Tuning a nanobody against a TonB domain protein

The target is a TonB C-terminal domain-containing protein from Acinetobacter tandoii, possibly just one domain of it. The site spans strand residues, including Asn58, Tyr60, Val72 to Lys76 and Thr111, the loop residue Ser77, and a helical patch of Ile81, Asp84, Lys85 and Ile88. All structures and binding effects here are computed, and none is measured.

Target sequence: MNFFGMIPLTFVFLPFLCTTSVWALKVEQPYTTGLQWKQIPKIDVNNVELGCQDRTINTYIEANEYGEITAVTILKSSGIIDLDKKIISSIKNTSFYPYATSNIYHPIRVTQKFELKLEDSFFMRFFKINPCA

Starting nanobody, numbered sequentially along its chain: QVQLVESGGGLAQAGGSLRLSCAASGRTGSLKVMAWFRQPPGKEREFVAAGLVNSPPTYYADSVKGRFTISRDNAKNTVYLQMNSLKPEDTAVYYCAASLTLYMEVRELYDYWGQGTQVTVSS

This is the structural model for those sequences.
């Protein structure tokens, strides 16, 4: 009489416990002159990708009269080339609304500074998940 | 396939001015950025100023902002560095550089270099 105790297999499949990729991105407002992003560039980075420092990158962005990005120049690097490439990609994944003065549409040329801040939330301190602390 | 030749270096007194020139020759059509770097005595080569070949923007190291001006004559494929209000700490070998990339400040991304011109600023 072979008696295997069968315990019901409950799926203890914890759904994603923490997908918090959190950082502060500040984009200087370029459109005190009426220039407007269709979507503010989203840059998804963590503290390790920032090399445990706040980072700043200065860019020069060119777009055509349709608001489509045509070139991104790195004026001042963040200090990490792979991070710079990620930021360039994020800029190229968006566009501006067409810009006009006196009903004439123009190519867009703008300097844009991005500031990326280390994350140090209460959650990260409480669970000790900040590798920079 | 691109050659860069600097000229205009020399001796200046503090508060004085110098103008550097860099002539580019060869297959210059792919160049995107032209820049000036300098190497002070006993130090590593450092960024001074850069500009886009085909667009107006320029960028300067903080130590030279307001004193140095980069400019370009596209007809002559020549970039200039006007150096005003010179200081003894501006003493260095000045290098012209050119890049196939859209990076201004990153030394390692410059593809072509001149041989350099000495600038000496005495007090």
């Amino acid at each position: 009489m072979n008696f295997f105790g069968m315990i019901p297999l409950t799926f203890v499949f914890l759904p994603f416990l923490c997908t918090t990729s959190v950082w502060a991105l500040k984009v200087e407002q370029p459109y005190t002159t009426g220039l407007q992003w269709k979507q503010i560039p989203k840059i998804d980075v963590n503290n390790v990708e920032l090399g445990c420092q706040d980072r700043t990158i200065n860019t020069y962005i060119e777009a055509n009269e349709y608001g489509e990005i045509t070139a991104v120049t790195i004026l001042k690097s963040s200090g990490i080339i792979d991070l710079d490439k990620k930021i360039i990609s994020s800029i190229k994944n968006t566009s501006f609304y067409p810009y006009a003065t006196s009903n004439i549409y123009h190519p867009i040329r703008v300097t844009q500074k991005f500031e990326l801040k280390l994350e140090d939330s209460f959650f990260m301190r409480f669970f000790k998940i900040n590798p920079c602390a | 396939q691109v050659q860069l030749v600097e000229s205009g270096g020399g001796l200046a007194q503090a508060g004085g001015s110098l103008r550097l020139s860099c002539a580019a020759s060869g297959r210059t059509g792919s160049l995107k950025v032209m820049a000036w770097f300098r190497q002070p005595p006993g130090k590593e080569r450092e960024f001074v100023a850069a500009g886009l070949v085909n667009s107006p923007p320029t960028y300067y190291a903080d130590s030279v902002k307001g004193r140095f001006t980069i400019s370009r004559d596209n007809a002559k494929n020549t970039v200039y560095l006007q150096m005003n209000s010179l200081k003894p700490e501006d003493t260095a070998v000045y290098y012209c550089a050119a890049s196939l990339t859209l990076y201004m400040e990153v030394r390692e991304l410059y593809d072509y270099w001149g041989q350099g011109t000495q600038v000496t600023v005495s007090s």

The nanobody's CDR2 loop meets the target's strands through Leu52, Ser55, Pro57 and Tyr59. In CDR3, Leu102 and Met104 form backbone hydrogen bonds with target Ile74, Tyr103 and Val106 reach the helix, and Glu105 makes a salt bridge with target Lys76. Each design is made from, and compared with, the current lead, initially this nanobody.

The first design puts tyrosine in place of Leu52 and tryptophan in place of Tyr103, and comes out far behind in the prediction. Leu52 lies against target Thr73, and Tyr103 against target Ile74, Ile81 and Asp84. The variant cannot be placed reliably, so either enlargement could be responsible.

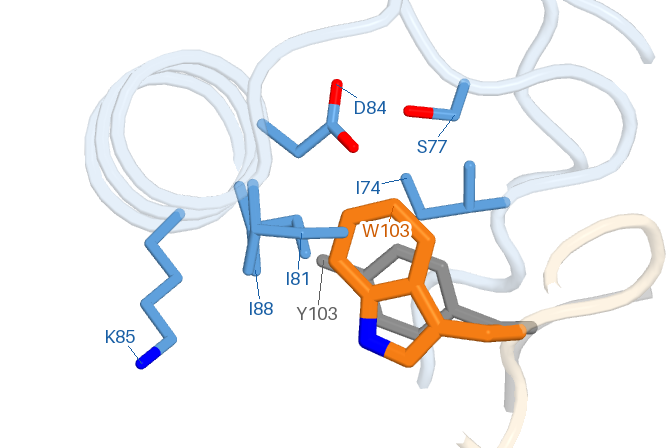
Tryptophan (orange) in place of Tyr103 (gray), overlaid on the earlier pose, with target residues including Ile74, Ile81 and Asp84 in blue. Only one of the repeated predictions is pictured each time, with dashes for its possible hydrogen bonds; only those that persist from model to model count as bonds in the text.

Tyrosine in place of Glu105, with glutamine in place of Leu109, is predicted to be very damaging. The substitutions remove the charge that pairs with target Lys76 and make polar a residue that grazes target Ile81. The lost salt bridge is a plausible cause, but no dependable model of the complex emerges to confirm it.

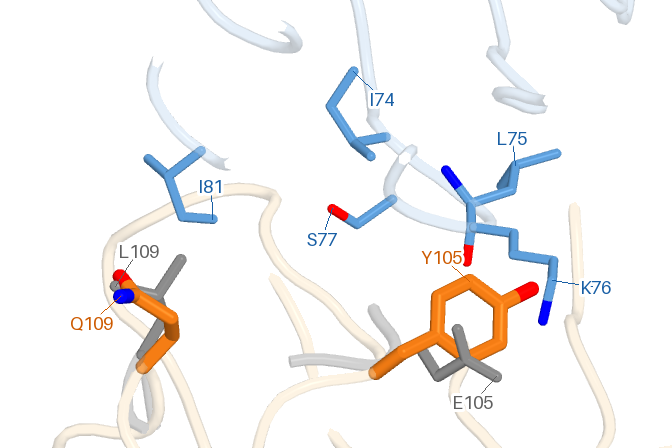
Tyrosine at 105 and glutamine at 109, overlaid on the earlier pose, near target Lys76 and Ile81.

Valine in place of Met104 brings a large predicted loss. Valine keeps the backbone hydrogen bond with target Ile74 and the contact with target Leu75, but no longer touches target Thr73, and binder Tyr59 loses contact with target Lys76. A short, branched side chain probably cannot span the strand as methionine does.

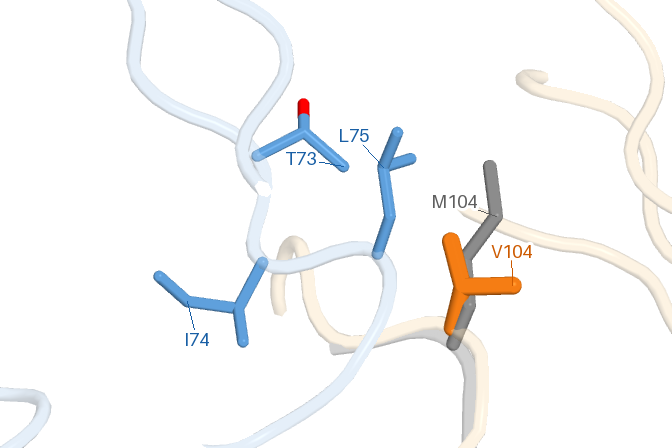
Valine in place of Met104, beside target Thr73, Ile74 and Leu75.

Glutamine in place of Leu52 is predicted to weaken binding sharply. Leucine rests on target Thr73, whereas the variant finds no convincing arrangement on the target. Burying an amide without hydrogen-bond partners is costly, so this position may need a nonpolar side chain.

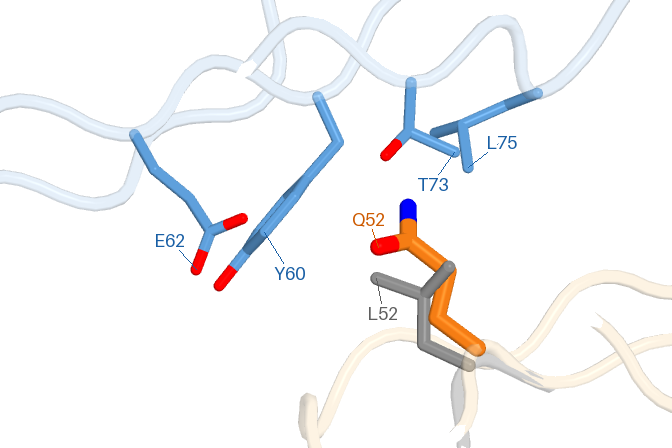
Glutamine in place of Leu52, overlaid on the earlier pose, near target Tyr60, Glu62 and Thr73.

With leucine in place of Pro57, the design comes out ahead in the prediction and becomes the current lead. Both residues sit against target Tyr60, and binder Tyr59 slips off target Lys76, so the contacts alone do not explain the gain. Leucine's longer side chain may cover the aromatic ring better.

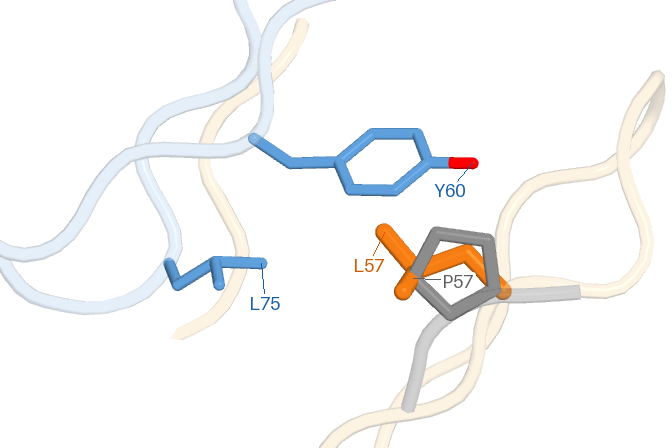
Leucine in place of Pro57, beside target Tyr60 and Leu75.

The next design has methionine in place of Tyr59, valine in place of Glu105 and asparagine in place of Val106. The predicted loss is large. In the current lead these positions touch target Leu75, Lys76 and Ile81, respectively. An aromatic ring, a charge and a hydrophobic contact are all altered together, and the resulting model is too uncertain to divide the blame.

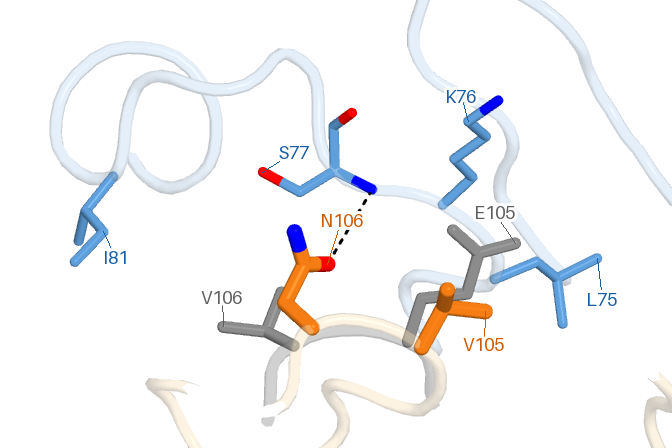
Valine at 105 and asparagine at 106, near target Lys76 and Ile81.

Arginine in place of Asn54, serine in place of Leu102 and tryptophan in place of Tyr103 are together predicted to strengthen binding, and all pass into the current lead. Position 54 has no lasting target contact either way, and serine preserves leucine's contacts with target Thr73 and the Ile74 backbone. Tryptophan retains tyrosine's contacts, extends along the target helix to Lys85 and Ile88, and hydrogen-bonds to Asp84.

Its broad ring and NH donor suit a patch mixing hydrocarbon with a carboxylate, making it the likeliest contributor, though it is not tested alone. Its success here also casts suspicion on tyrosine at 52 in the first design.

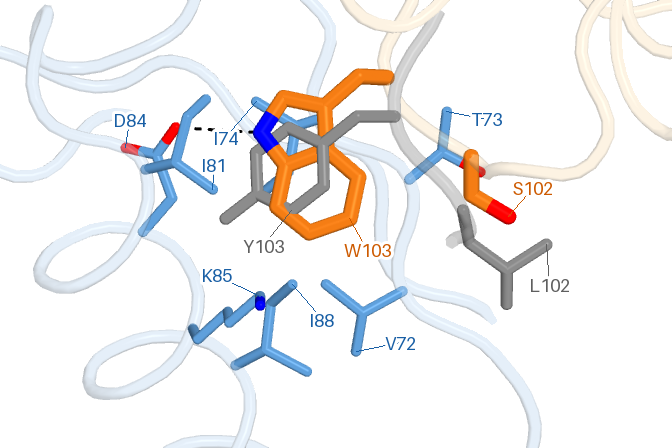
Serine at 102 and tryptophan at 103, with target Thr73, Ile74, Ile81, Asp84, Lys85 and Ile88.

Phenylalanine in place of Leu57, with aspartate in place of Glu105, gives a predicted gain, and the current lead takes on both. Phenylalanine reaches beyond target Tyr60 to Leu75 and Thr111. Aspartate gives up the salt bridge but stays against target Lys76, adds contact with Leu75 and Ser77, and hydrogen-bonds to the Ser77 backbone. Binder Leu52 now touches target Tyr60, and binder Tyr59 hydrogen-bonds to target Asn58. Either substitution could drive the gain, but the salt bridge appears replaceable.

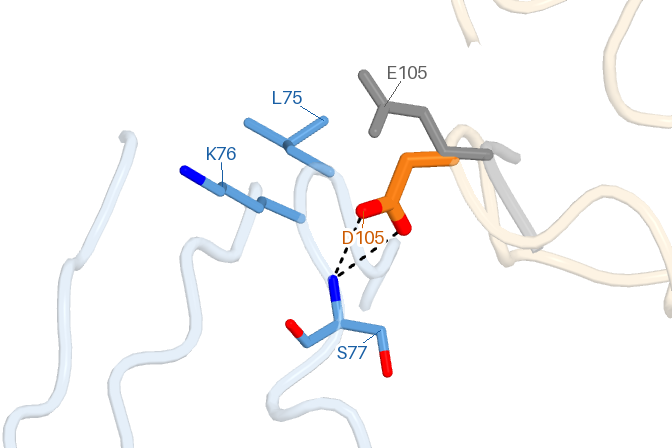
Aspartate in place of Glu105, beside target Leu75, Lys76 and Ser77.

Phenylalanine in place of Met104 is predicted to be tolerated, with no clear change, so methionine stays. The ring touches target Thr73 and Leu75 and keeps the backbone bond with Ile74. Binder Ser102 picks up contact with target Thr73, while binder Asp105 loses target Leu75. Unlike valine, phenylalanine seems long enough to do methionine's job.

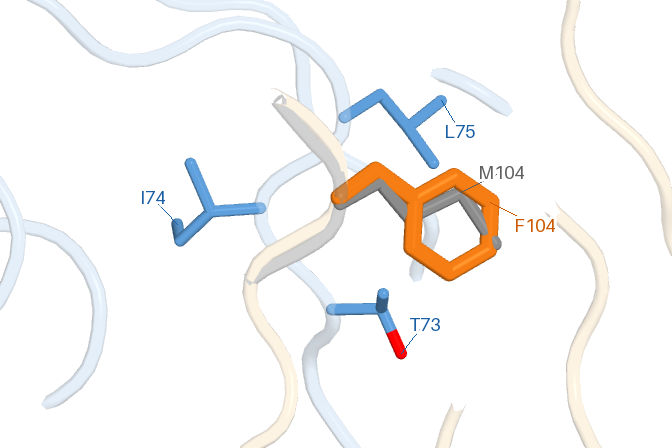
Phenylalanine in place of Met104, beside target Thr73, Ile74 and Leu75.

A design with phenylalanine in place of Trp103 and tryptophan in place of Met104 falls far behind in the prediction and yields no trustworthy complex. Phenylalanine cannot donate the hydrogen bond to target Asp84 and offers the helix less surface. Tryptophan may also be too bulky over target Thr73 and Leu75, and the effects cannot be separated.

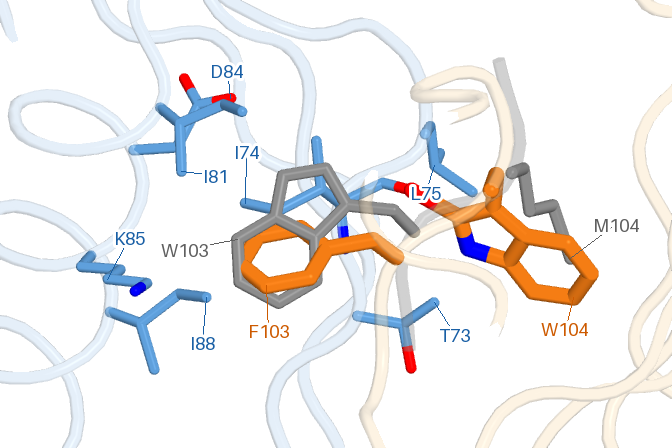
Phenylalanine at 103 and tryptophan at 104, with target Thr73, Leu75, Ile81 and Asp84.

Tyrosine in place of Asp105 is predicted to be severely damaging. Aspartate tucks against target Leu75, Lys76 and Ser77, while the variant's placement is unresolved. This time tyrosine is the only substitution, suggesting that a large neutral ring is a poor replacement for a compact acid beside the lysine and the Ser77 backbone.

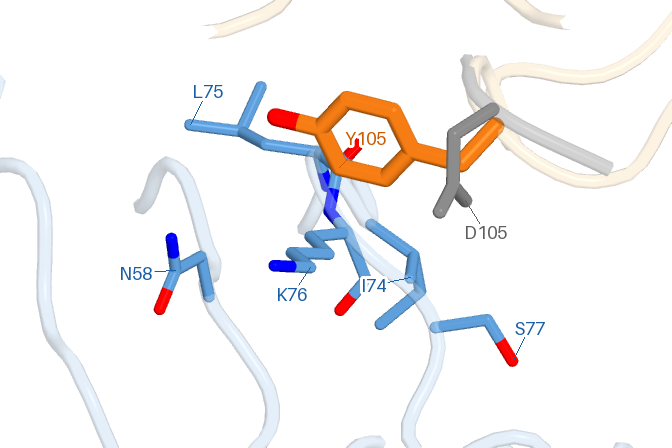
Tyrosine in place of Asp105, overlaid on the earlier pose, near target Leu75, Lys76 and Ser77.

Aspartate in place of Tyr59 and isoleucine in place of Leu109 produce a large predicted loss, with no reliable binding geometry. Tyr59 hydrogen-bonds to target Asn58 and covers Leu75, whereas Leu109 only brushes target Ile81. Trading the ring for a short acid is the more drastic change and the likelier cause.

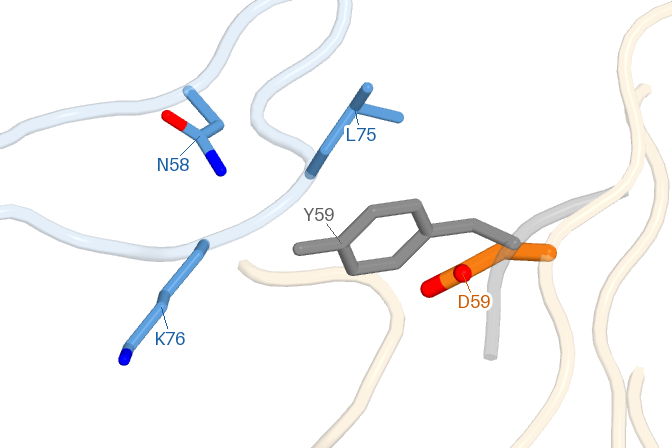
Aspartate in place of Tyr59, near target Asn58, Leu75 and Lys76.

Another design combines phenylalanine in place of Tyr59, phenylalanine in place of Trp103 and tyrosine in place of Met104. It is predicted to weaken binding greatly. The phenylalanines lack the groups that hydrogen-bond to target Asn58 and Asp84, and tyrosine brings a hydroxyl toward target Thr73 and Leu75. Any of these could matter, as the modelled complex is unreliable.

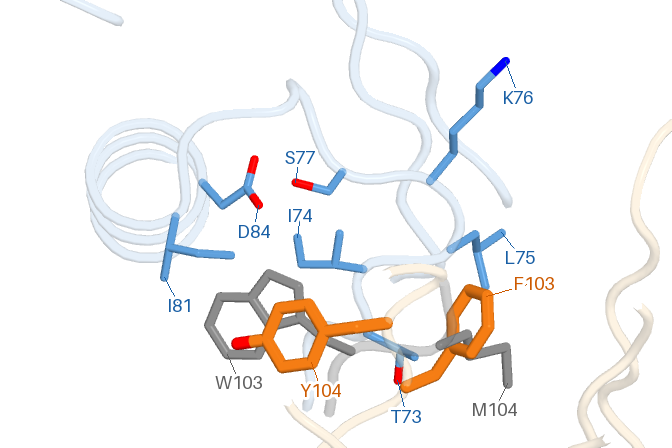
Phenylalanine at 103 and tyrosine at 104, overlaid on the earlier pose, near target Thr73, Leu75, Ile81 and Asp84.

With phenylalanine in place of Leu52 and proline in place of Trp103, the prediction shows a heavy loss and no settled position on the target. Proline removes the ring that covers the target helix and may distort the backbone between the residues bonded to target Ile74. Phenylalanine could also crowd target Tyr60, where leucine fits.

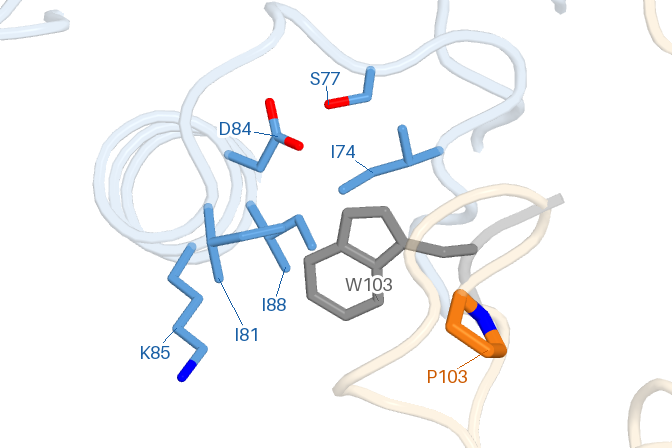
Proline in place of Trp103, near target Ile74, Ile81, Asp84 and Ile88.

Tryptophan in place of Pro56, with asparagine in place of Ser102, comes out about level in the prediction, and neither is kept. Position 56 makes no persistent target contact before or after, and asparagine maintains the backbone bond with target Ile74. Binder Tyr59 regains contact with target Lys76 without evident benefit. Neither substituted side chain seems to contribute much.

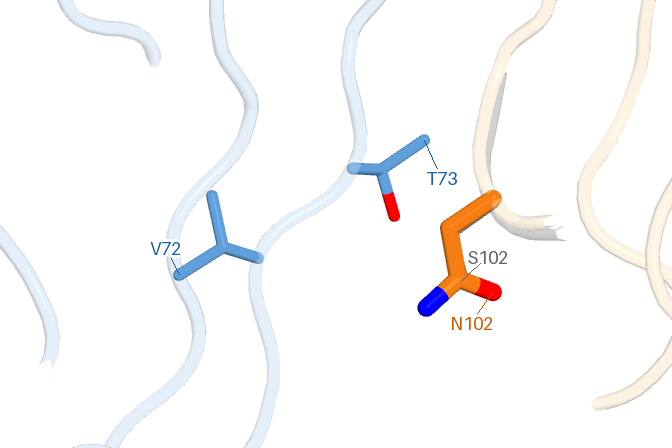
Asparagine in place of Ser102, beside target Val72 and Thr73.

Arginine in place of Tyr59 leaves the design far behind in the prediction. Arginine still touches target Leu75 and hydrogen-bonds to its backbone, but the bond to target Asn58 is gone. A flexible, positively charged chain near target Lys76 probably makes a poor stand-in for the rigid ring, despite the new hydrogen bond.

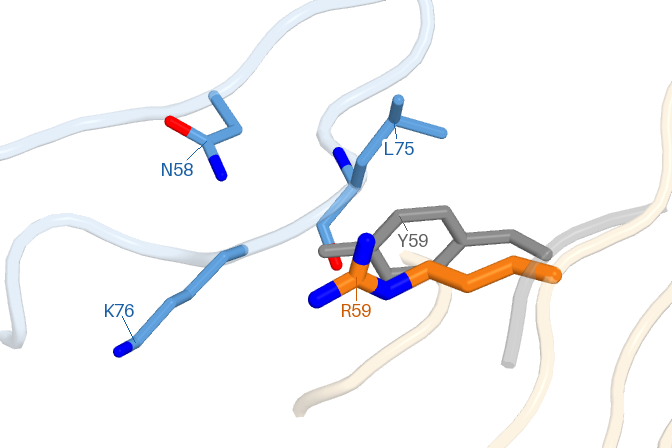
Arginine in place of Tyr59, beside target Asn58, Leu75 and Lys76.

Proline in place of Phe57, tyrosine in place of Ser102 and proline in place of Arg107 are predicted to weaken binding. Proline at 57 keeps target Tyr60 but gives up Leu75 and Thr111. Tyrosine adds contact with target Thr73 and holds the Ile74 backbone bond, while position 107 remains without a stable contact. Binder Leu52 and Asp105 lose target Tyr60 and Leu75, respectively, although binder Tyr59 gains target Lys76. The smaller footprint at 57 is the likeliest explanation, consistent with leucine's earlier advantage over proline.

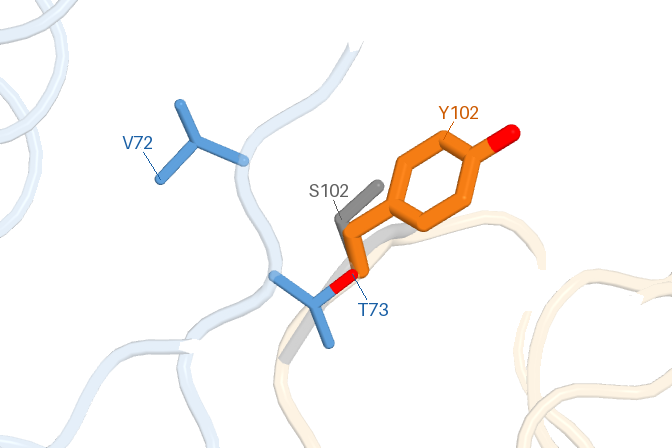
Tyrosine in place of Ser102, beside target Val72 and Thr73.

The best design overall carries Arg54, Phe57, Ser102, Trp103 and Asp105. It comes out far ahead of the starting nanobody in the prediction, with a confidently modelled interface.

Final sequence: QVQLVESGGGLAQAGGSLRLSCAASGRTGSLKVMAWFRQPPGKEREFVAAGLVRSPFTYYADSVKGRFTISRDNAKNTVYLQMNSLKPEDTAVYYCAASLTSWMDVRELYDYWGQGTQVTVSS

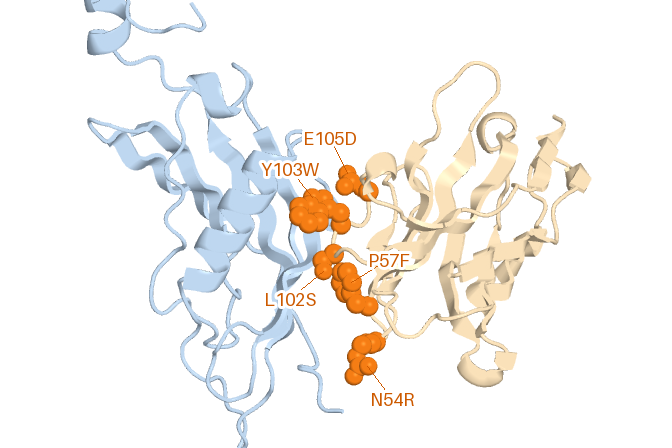
The final complex, with the target in pale blue, the nanobody in pale orange and the side chains that differ from the start as orange spheres.

For this target, the predictions favor a CDR3 whose backbone pairs with target Ile74 through positions 102 and 104. The side chain at 102 can vary, while 104 does best with methionine or phenylalanine reaching across target Thr73 and Leu75. They favor tryptophan at 103, covering the target helix and donating a hydrogen bond to Asp84, and an acid at 105 beside target Lys76 and Ser77. Val106 supplies hydrophobic contact with target Ile81. In CDR2, they favor a large hydrophobic residue at 57 over target Tyr60, leucine at 52, and tyrosine at 59 linking target Asn58 and Leu75.

The clearest substitutions to avoid, each predicted to be damaging on its own, are glutamine at 52, arginine at 59, valine at 104 and tyrosine at 105. Aromatic rings at 52, other replacements for Tyr59 and smaller residues in place of Trp103 also look unfavorable, though that evidence comes only from combined substitutions.